A phenylalanine on a strand near the N-terminus lies at the heart of this site, on the N-acetyltransferase domain of a probable glutamine-hydrolyzing GMP synthase from Helicobacter hepaticus.

Target sequence: LSFDIFSHHKFPQMLTALLDLWEDSVQASHIFLTKQHIAEIRLEVKAALQSSQNIITATDKKDFLGFIGVEKNKIEMLFVASSVFRKGIGKALLKEALERYLKDYPYILVDCNEQNTQGLAFYKSLGFEKVGMSEKDSAGRDFPIVHLKVSKAILKKALE

Starting minibinder, 88 residues: RVREVEEFLKSPRYKKFKASLEKFLEENPNVTVEQFKEFLKKHLKDLGHNRILMTYMALEQLGEDPKFASRFENLMKLVKAAFAEEED

Structure prediction before any mutation:
């Protein structure tokens, strides 16, 4: 699978494309969300993307394949197109994010829906471990969030 | 290889493509998926392996222009359809 990685300092140039990629990804990976939930969260993701400064994307000639957004020591967003799940895109994005933005922090954090079993397996394979859980989201929905953490050294080695 | 988007946006290749896209959209107010696919094929040298990226970035920038703002949602759907039908 051949693709290019791009680093973005401001994000207005691709907003709609990344929102559509996000939606495709969550429809396949977050099957516990209704269409109404996805429409509401899309607005929140739009706002997050508009305020983000640390976005890295992966594309080939005709598809957006994934993106990662980071803030300080936390992975805020990591989404891969459903057509290329388990083909190394997520690792490639995280590797680049580590090299560009996360390398100065001793620990890296990420939140993952408990019901997103593929996402949890992905992070655990890289050495992330559960350090907490929130049982409901900010709207009171019963979508538990697992809080994960990994040392920089472990993550760097897992991404080699 | 990792590339900086800002430097890419300043490249002569991107600027040439965006200008061509702008002119194409002005000349074709009711553009079809097939017409857009033909436009993309005509510009393959400029697009290379960055076809989707260049097209979406150019449309996002053009969509900020009042001249194209009302068409933007339909153009994004059209581009998505054109790339979904792309072979080779």
């Amino acid at each position: 699978l051949s693709f290019d990685i791009f680093s973005h300092h401001k994000f207005p140039q691709m907003l709609t494309a990344l929102l559509d990629l996000w939606e495709d990804s969550v429809q396949a990976s977050h099957i516990f969300l209704t269409k109404q939930h996805i429409a509401e969260i899309r607005l929140e993701v739009k706002a997050a993307l508009q305020s983000s400064q640390n976005i890295i994307t992966a594309t080939d000639k005709k598809d957006f394949l994934g993106f990662i957004g980071v803030e300080k020591n936390k992975i805020e967003m990591l989404f891969v197109a459903s057509s290329v799940f388990r083909k190394g895109i997520g690792k490639a994005l995280l590797k680049e994010a580590l090299e560009r933005y996360l390398k100065d922090y001793p620990y890296i954090l990420v939140d993952c829906n408990e019901q997103n079993t593929q996402g949890l397996a992905f992070y655990k394979s890289l050495g992330f471990e559960k350090v907490g859980m929130s049982e409901k989201d900010s709207a009171g929905r019963d979508f538990p969030i697992v809080h994960l953490k990994v040392s920089k050294a472990i993550l760097k080695k897992a991404l080699e | 290889r990792v590339r900086e988007v800002e430097e890419f946006l300043k490249s002569p290749r991107y600027k040439k493509f965006k200008a061509s896209l702008e002119k194409f959209l002005e000349e074709n107010p009711n553009v079809t998926v097939e017409q857009f696919k033909e436009f993309l094929k005509k510009h393959l040298k400029d697009l290379g392996h960055n076809r989707i990226l260049m097209t979406y970035m150019a449309l996002e920038q053009l969509g900020e222009d009042p001249k194209f703002a009302s068409r933007f949602e339909n153009l994004m759907k059209l581009v998505k359809a054109a790339f979904a039908e792309e072979e080779d």

All structures and outcomes here come from computation, with nothing measured at the bench.

The binder's Arg3 and Val5 pair backbone to backbone with the target strand carrying that phenylalanine, Phe6. Binder helix 4 spans the surface between the target's Phe64 and its Gln13 to Ala17 stretch, while helix 5 reaches the target's Thr16 and Lys62. Each variant is compared with the baseline, the best design so far.

## Round 1: position 83

Changing Phe83 to Leu in binder helix 5 gives a variant that scores below the baseline. The ring rests against the target's Lys62, and the leucine variant cannot be placed reliably. A broad aromatic face may suit the long lysine side chain better, and Phe83 stays.

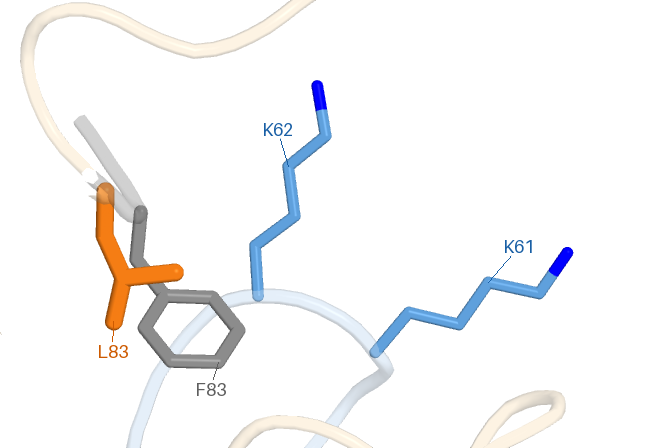
Phe83 to Leu beside target Lys61 and Lys62, with the old side chain gray, the new one orange and target residues blue. These views use one predicted model apiece and draw its polar contacts as dashes; the text goes by what most predictions agree on, which may be fewer bonds.

## Round 2: positions 50, 60 and 76

Together, Asn50 to Arg, Glu60 to Met and Met76 to Tyr score far below the baseline. In the starting binder, Asn50 hydrogen-bonds to target Asp4, Met76 touches target Thr16, and Glu60 hydrogen-bonds to the target's Thr16 and the backbone of its Leu15 and Thr16. A carboxylate suits that helix start as methionine cannot, but with combined changes and no dependable pose, the blame stays unassigned.

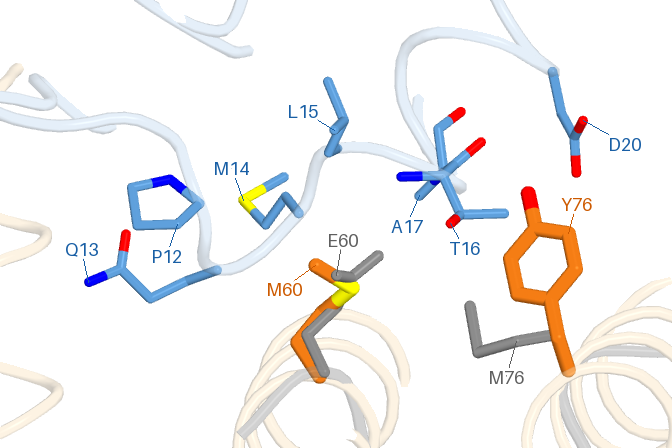
Glu60 to Met and Met76 to Tyr, overlaid on the earlier pose near target Gln13 through Ala17.

## Round 3: positions 3 and 52

Arg3 to Met with Ile52 to Glu also scores far below the baseline. Binder Arg3 hydrogen-bonds through its backbone, whereas Ile52, on helix 4, nestles against target Lys61 through Phe64. The variant's placement is uncertain, but forcing a charge into that snug spot is the likelier cost.

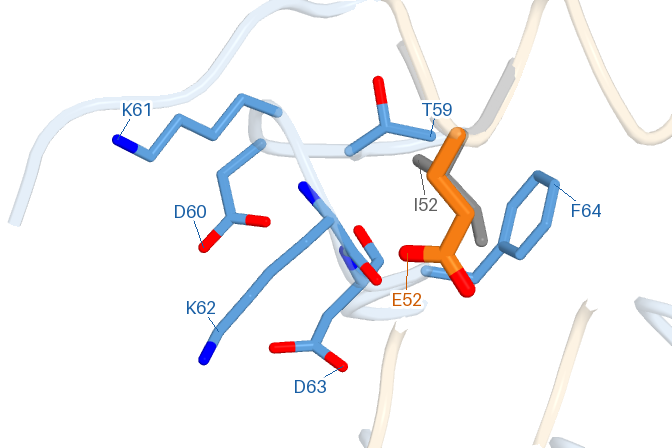
Ile52 to Glu, overlaid on the earlier pose against target Thr59 through Phe64.

## Round 4: positions 9, 50 and 53

With Leu9 to Glu, Asn50 to Asp and Leu53 to Val, the design scores far above the baseline and replaces it. On helix 1, Glu9 hydrogen-bonds to target Gln13, which leucine only touched. Asp50 gives up the bond to target Asp4 and grazes Phe6. Val53 keeps leucine's contacts with target Phe6 and Met14 and adds Phe64, fitting a hydrophobic patch.

Elsewhere, binder His49 and Phe72 join the interface, and the close approach of like charges between binder Arg51 and target Lys61 disappears, as do backbone hydrogen bonds to that target loop. No single change can take the credit.

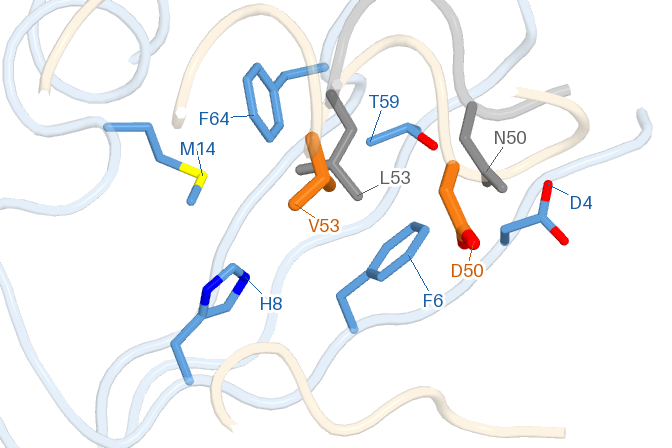
Leu53 to Val and Asn50 to Asp, with target Asp4, Phe6, Met14 and Phe64.

## Round 5: position 50

Asp50 to Arg, in the loop before helix 4, scores far below the new baseline. Arginine lies more fully against target Phe6, yet the neighboring binder Arg51 loses its contact with target Lys61. Another positive charge may unsettle this junction, so Asp50 stays.

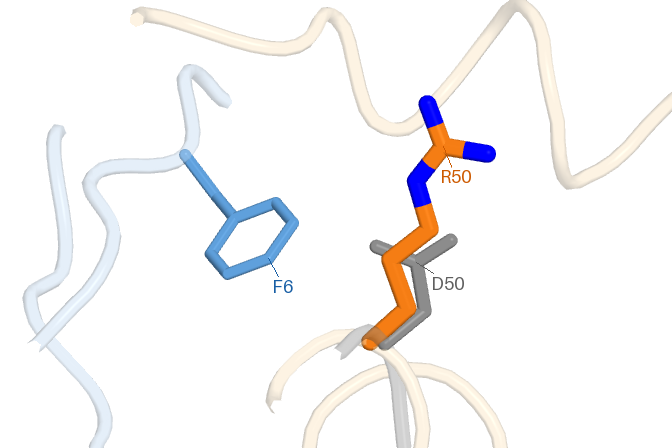
Asp50 to Arg beside target Phe6.

## Round 6: positions 8 and 87

The pair Phe8 to Ile and Glu87 to Asp scores above the baseline, and both carry forward. On helix 1, either side chain at position 8 touches target Phe6, while neither acid in the binder's tail holds a lasting contact. Isoleucine may fit the ring better, though the contacts do not explain the gain.

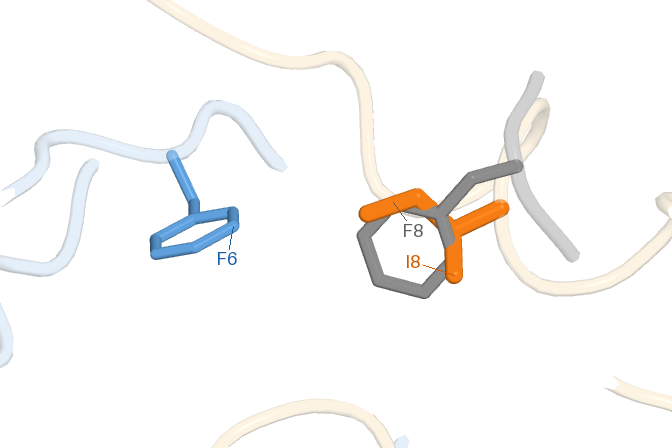
Phe8 to Ile beside target Phe6.

## Round 7: positions 6, 51 and 87

A variant combining Glu6 to Lys, Arg51 to Ala and Asp87 to Asn scores below the baseline. Binder Glu6 touches target His9 and Lys10, but lysine keeps only His9, plausibly because like charges repel. Ala51 loses target Lys61. A new hydrogen bond from Asn87 to target Lys62 apparently does not compensate.

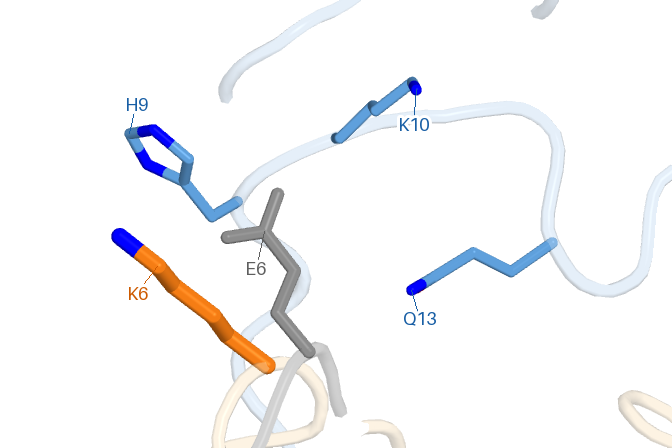
Glu6 to Lys near target His9, Lys10 and Gln13.

## Round 8: positions 2 and 51

Val2 to Phe plus Arg51 to Glu scores far below the baseline. Binder Val2 tucks against target Ile5, Phe6 and Glu96, and Arg51 lies along target Lys61. No trustworthy pose emerges for the variant. The ring may crowd the paired strands, or glutamate may fail to replace arginine's packing despite its complementary charge.

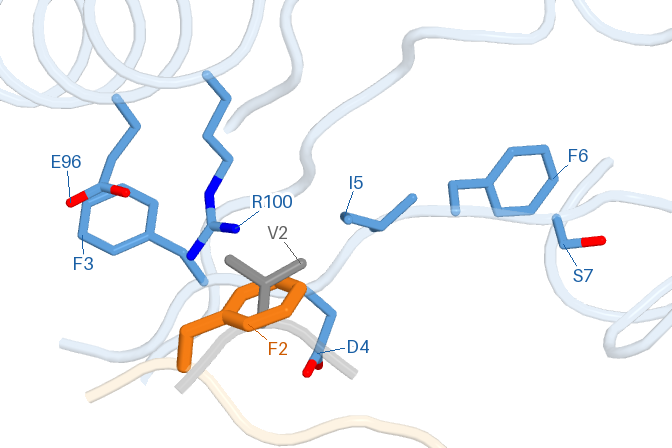
Val2 to Phe among target Ile5, Phe6, Glu96 and Arg100.

## Round 9: position 86

Glu86 to Ile scores above the baseline and is kept. Glutamate only brushes target Lys62. With isoleucine, the backbones of binder residues 84 and 86 hydrogen-bond to that lysine, and the backbone of Asp88 bonds to target Lys61. The side chain probably acts indirectly, by altering how the tail sits.

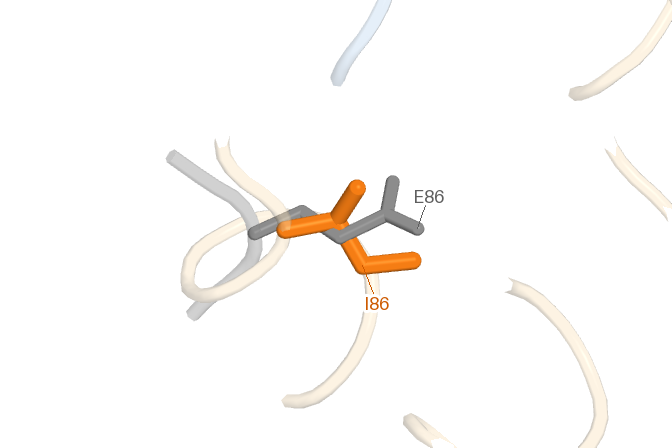
Glu86 to Ile, with no target residue close enough to draw.

## Round 10: position 61

Gln61 to His, on helix 4, scores level with the baseline and is not adopted. Neither side chain engages the target steadily, which fits the lack of effect.

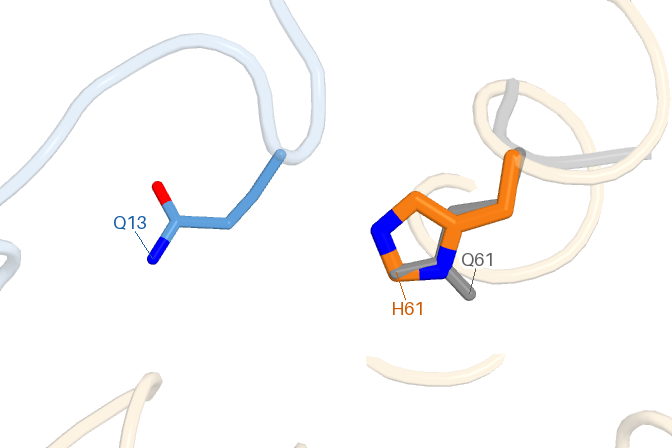
Gln61 to His near target Gln13.

## Round 11: position 3

Arg3 to Thr leaves the score about where it was. Threonine preserves the backbone bonds to target Ile5 and Ser7 and the contact with Phe6, suggesting that the main chain does the work here. Arg3 remains.

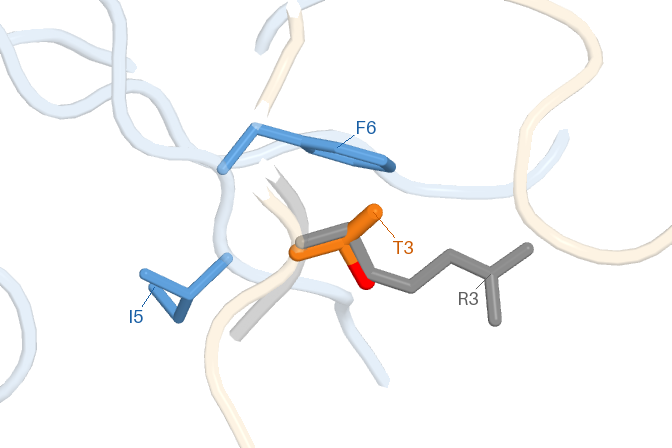
Arg3 to Thr alongside target Ile5 and Phe6.

## Round 12: position 4

Glu4 to Pro roughly ties with the baseline, which stands. The binder loses a salt bridge to target Arg100 and a hydrogen bond to target Ser7, which proline merely skims. Those polar contacts seem to add little.

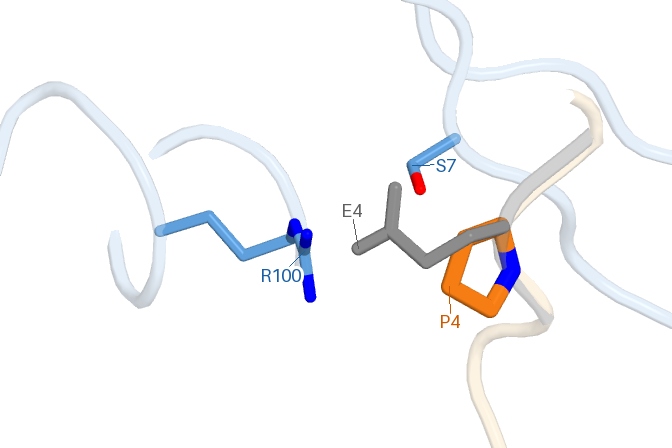
Glu4 to Pro near target Ser7 and Arg100.

## Round 13: position 53

Val53 to His scores on a par with the baseline and is set aside. Histidine retains target Phe6 and Phe64, reaches Met14 and Thr59, and hydrogen-bonds to Thr57. The cost of burying a polar ring may cancel these gains. Binder Glu60 also trades a hydrogen bond to target Thr16 for one to the Ala17 backbone.

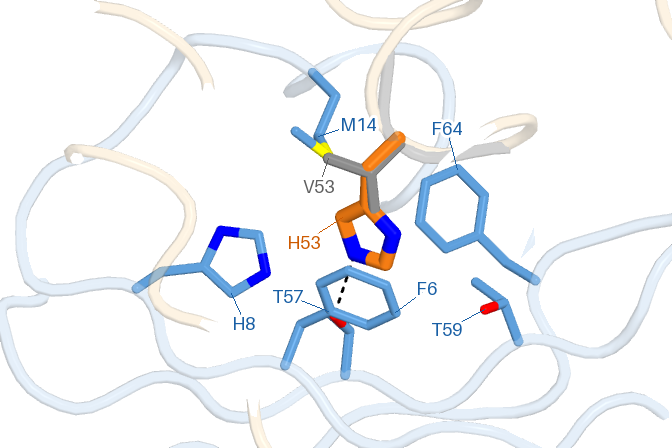
Val53 to His among target Phe6, Met14, Thr57, Thr59 and Phe64.

## Round 14: position 50

Changing Asp50 to Thr makes no clear difference to the score, and aspartate stays. Threonine touches target Phe6 more fully, and binder Glu60 makes the same trade. A negative charge therefore appears unnecessary at position 50.

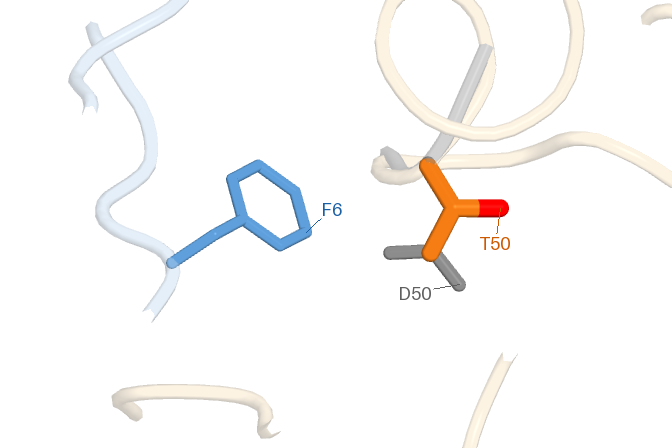
Asp50 to Thr beside target Phe6.

## Round 15: position 4

Glu4 to Arg scores about even with the baseline and is not kept. The salt bridge with target Arg100 gives way to neighboring positive charges, and binder Glu60 shifts as before. Tolerance of even a charge reversal suggests that water screens this pair.

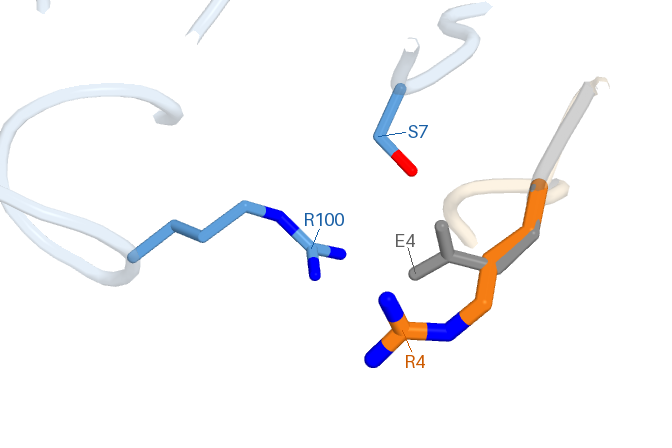
Glu4 to Arg near target Ser7 and Arg100.

## Round 16: position 61

With Gln61 to Ser, the score again matches the baseline, which is retained. Serine, like glutamine, finds no stable partner on the target. Binder Glu60 repeats its trade, so its two arrangements look roughly equivalent.

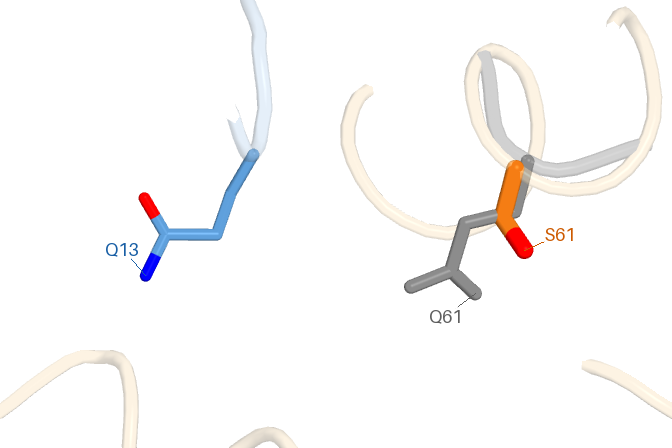
Gln61 to Ser near target Gln13.

## Round 17: positions 3 and 50

Arg3 to Lys with Asp50 to Tyr scores much like the baseline, and neither carries forward. Lys3 keeps the strand pairing and adds a salt bridge to target Asp4, while Tyr50 leans on target Phe6. Since a large ring is tolerated, arginine's trouble at position 50 is more plausibly charge than bulk.

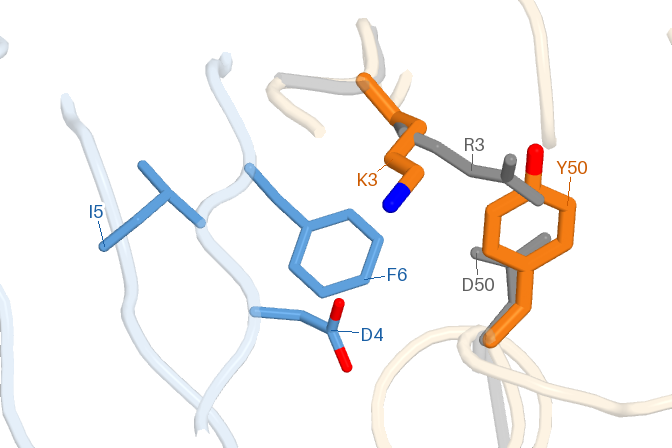
Arg3 to Lys and Asp50 to Tyr, with target Asp4, Ile5 and Phe6.

## What the target wants

The best design is the one from round 9, which scores far above the start and has a confidently predicted interface. It carries Leu9 to Glu, Asn50 to Asp, Leu53 to Val, Phe8 to Ile, Glu87 to Asp and Glu86 to Ile.

Final sequence: RVREVEEIEKSPRYKKFKASLEKFLEENPNVTVEQFKEFLKKHLKDLGHDRIVMTYMALEQLGEDPKFASRFENLMKLVKAAFAEIDD

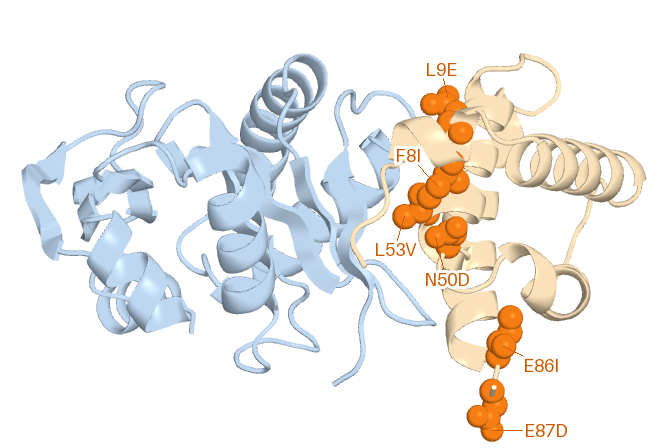
The final complex, with the target pale blue, the binder pale orange and side chains that differ from the start as orange spheres.

The predictions favor a binder that pairs its backbone at positions 3 and 5 with target Ile5 and Ser7, and surrounds target Phe6 with branched hydrophobic side chains: Val2, Val5, Ile8 and Val53. On helix 4, Ile52 and Tyr56 cover target Phe64, Met57 meets target Met14, and Glu60 caps the target helix at Thr16. Near target Lys61 and Lys62, the favored binder has an aromatic residue at 83 and isoleucine rather than glutamate at 86, with its tail backbone free to hydrogen-bond.

Binder positions 3, 4 and 61 tolerate varied side chains, and extra contacts at 50 or 53 bring no automatic gain in predicted binding. The clearest things to avoid are arginine at 50 and leucine at 83. On the weaker evidence of combined changes, the predictions also disfavor a charge at 52, a bulky ring at 2 or 76, lysine at 6, and the loss of Arg51 or Glu60.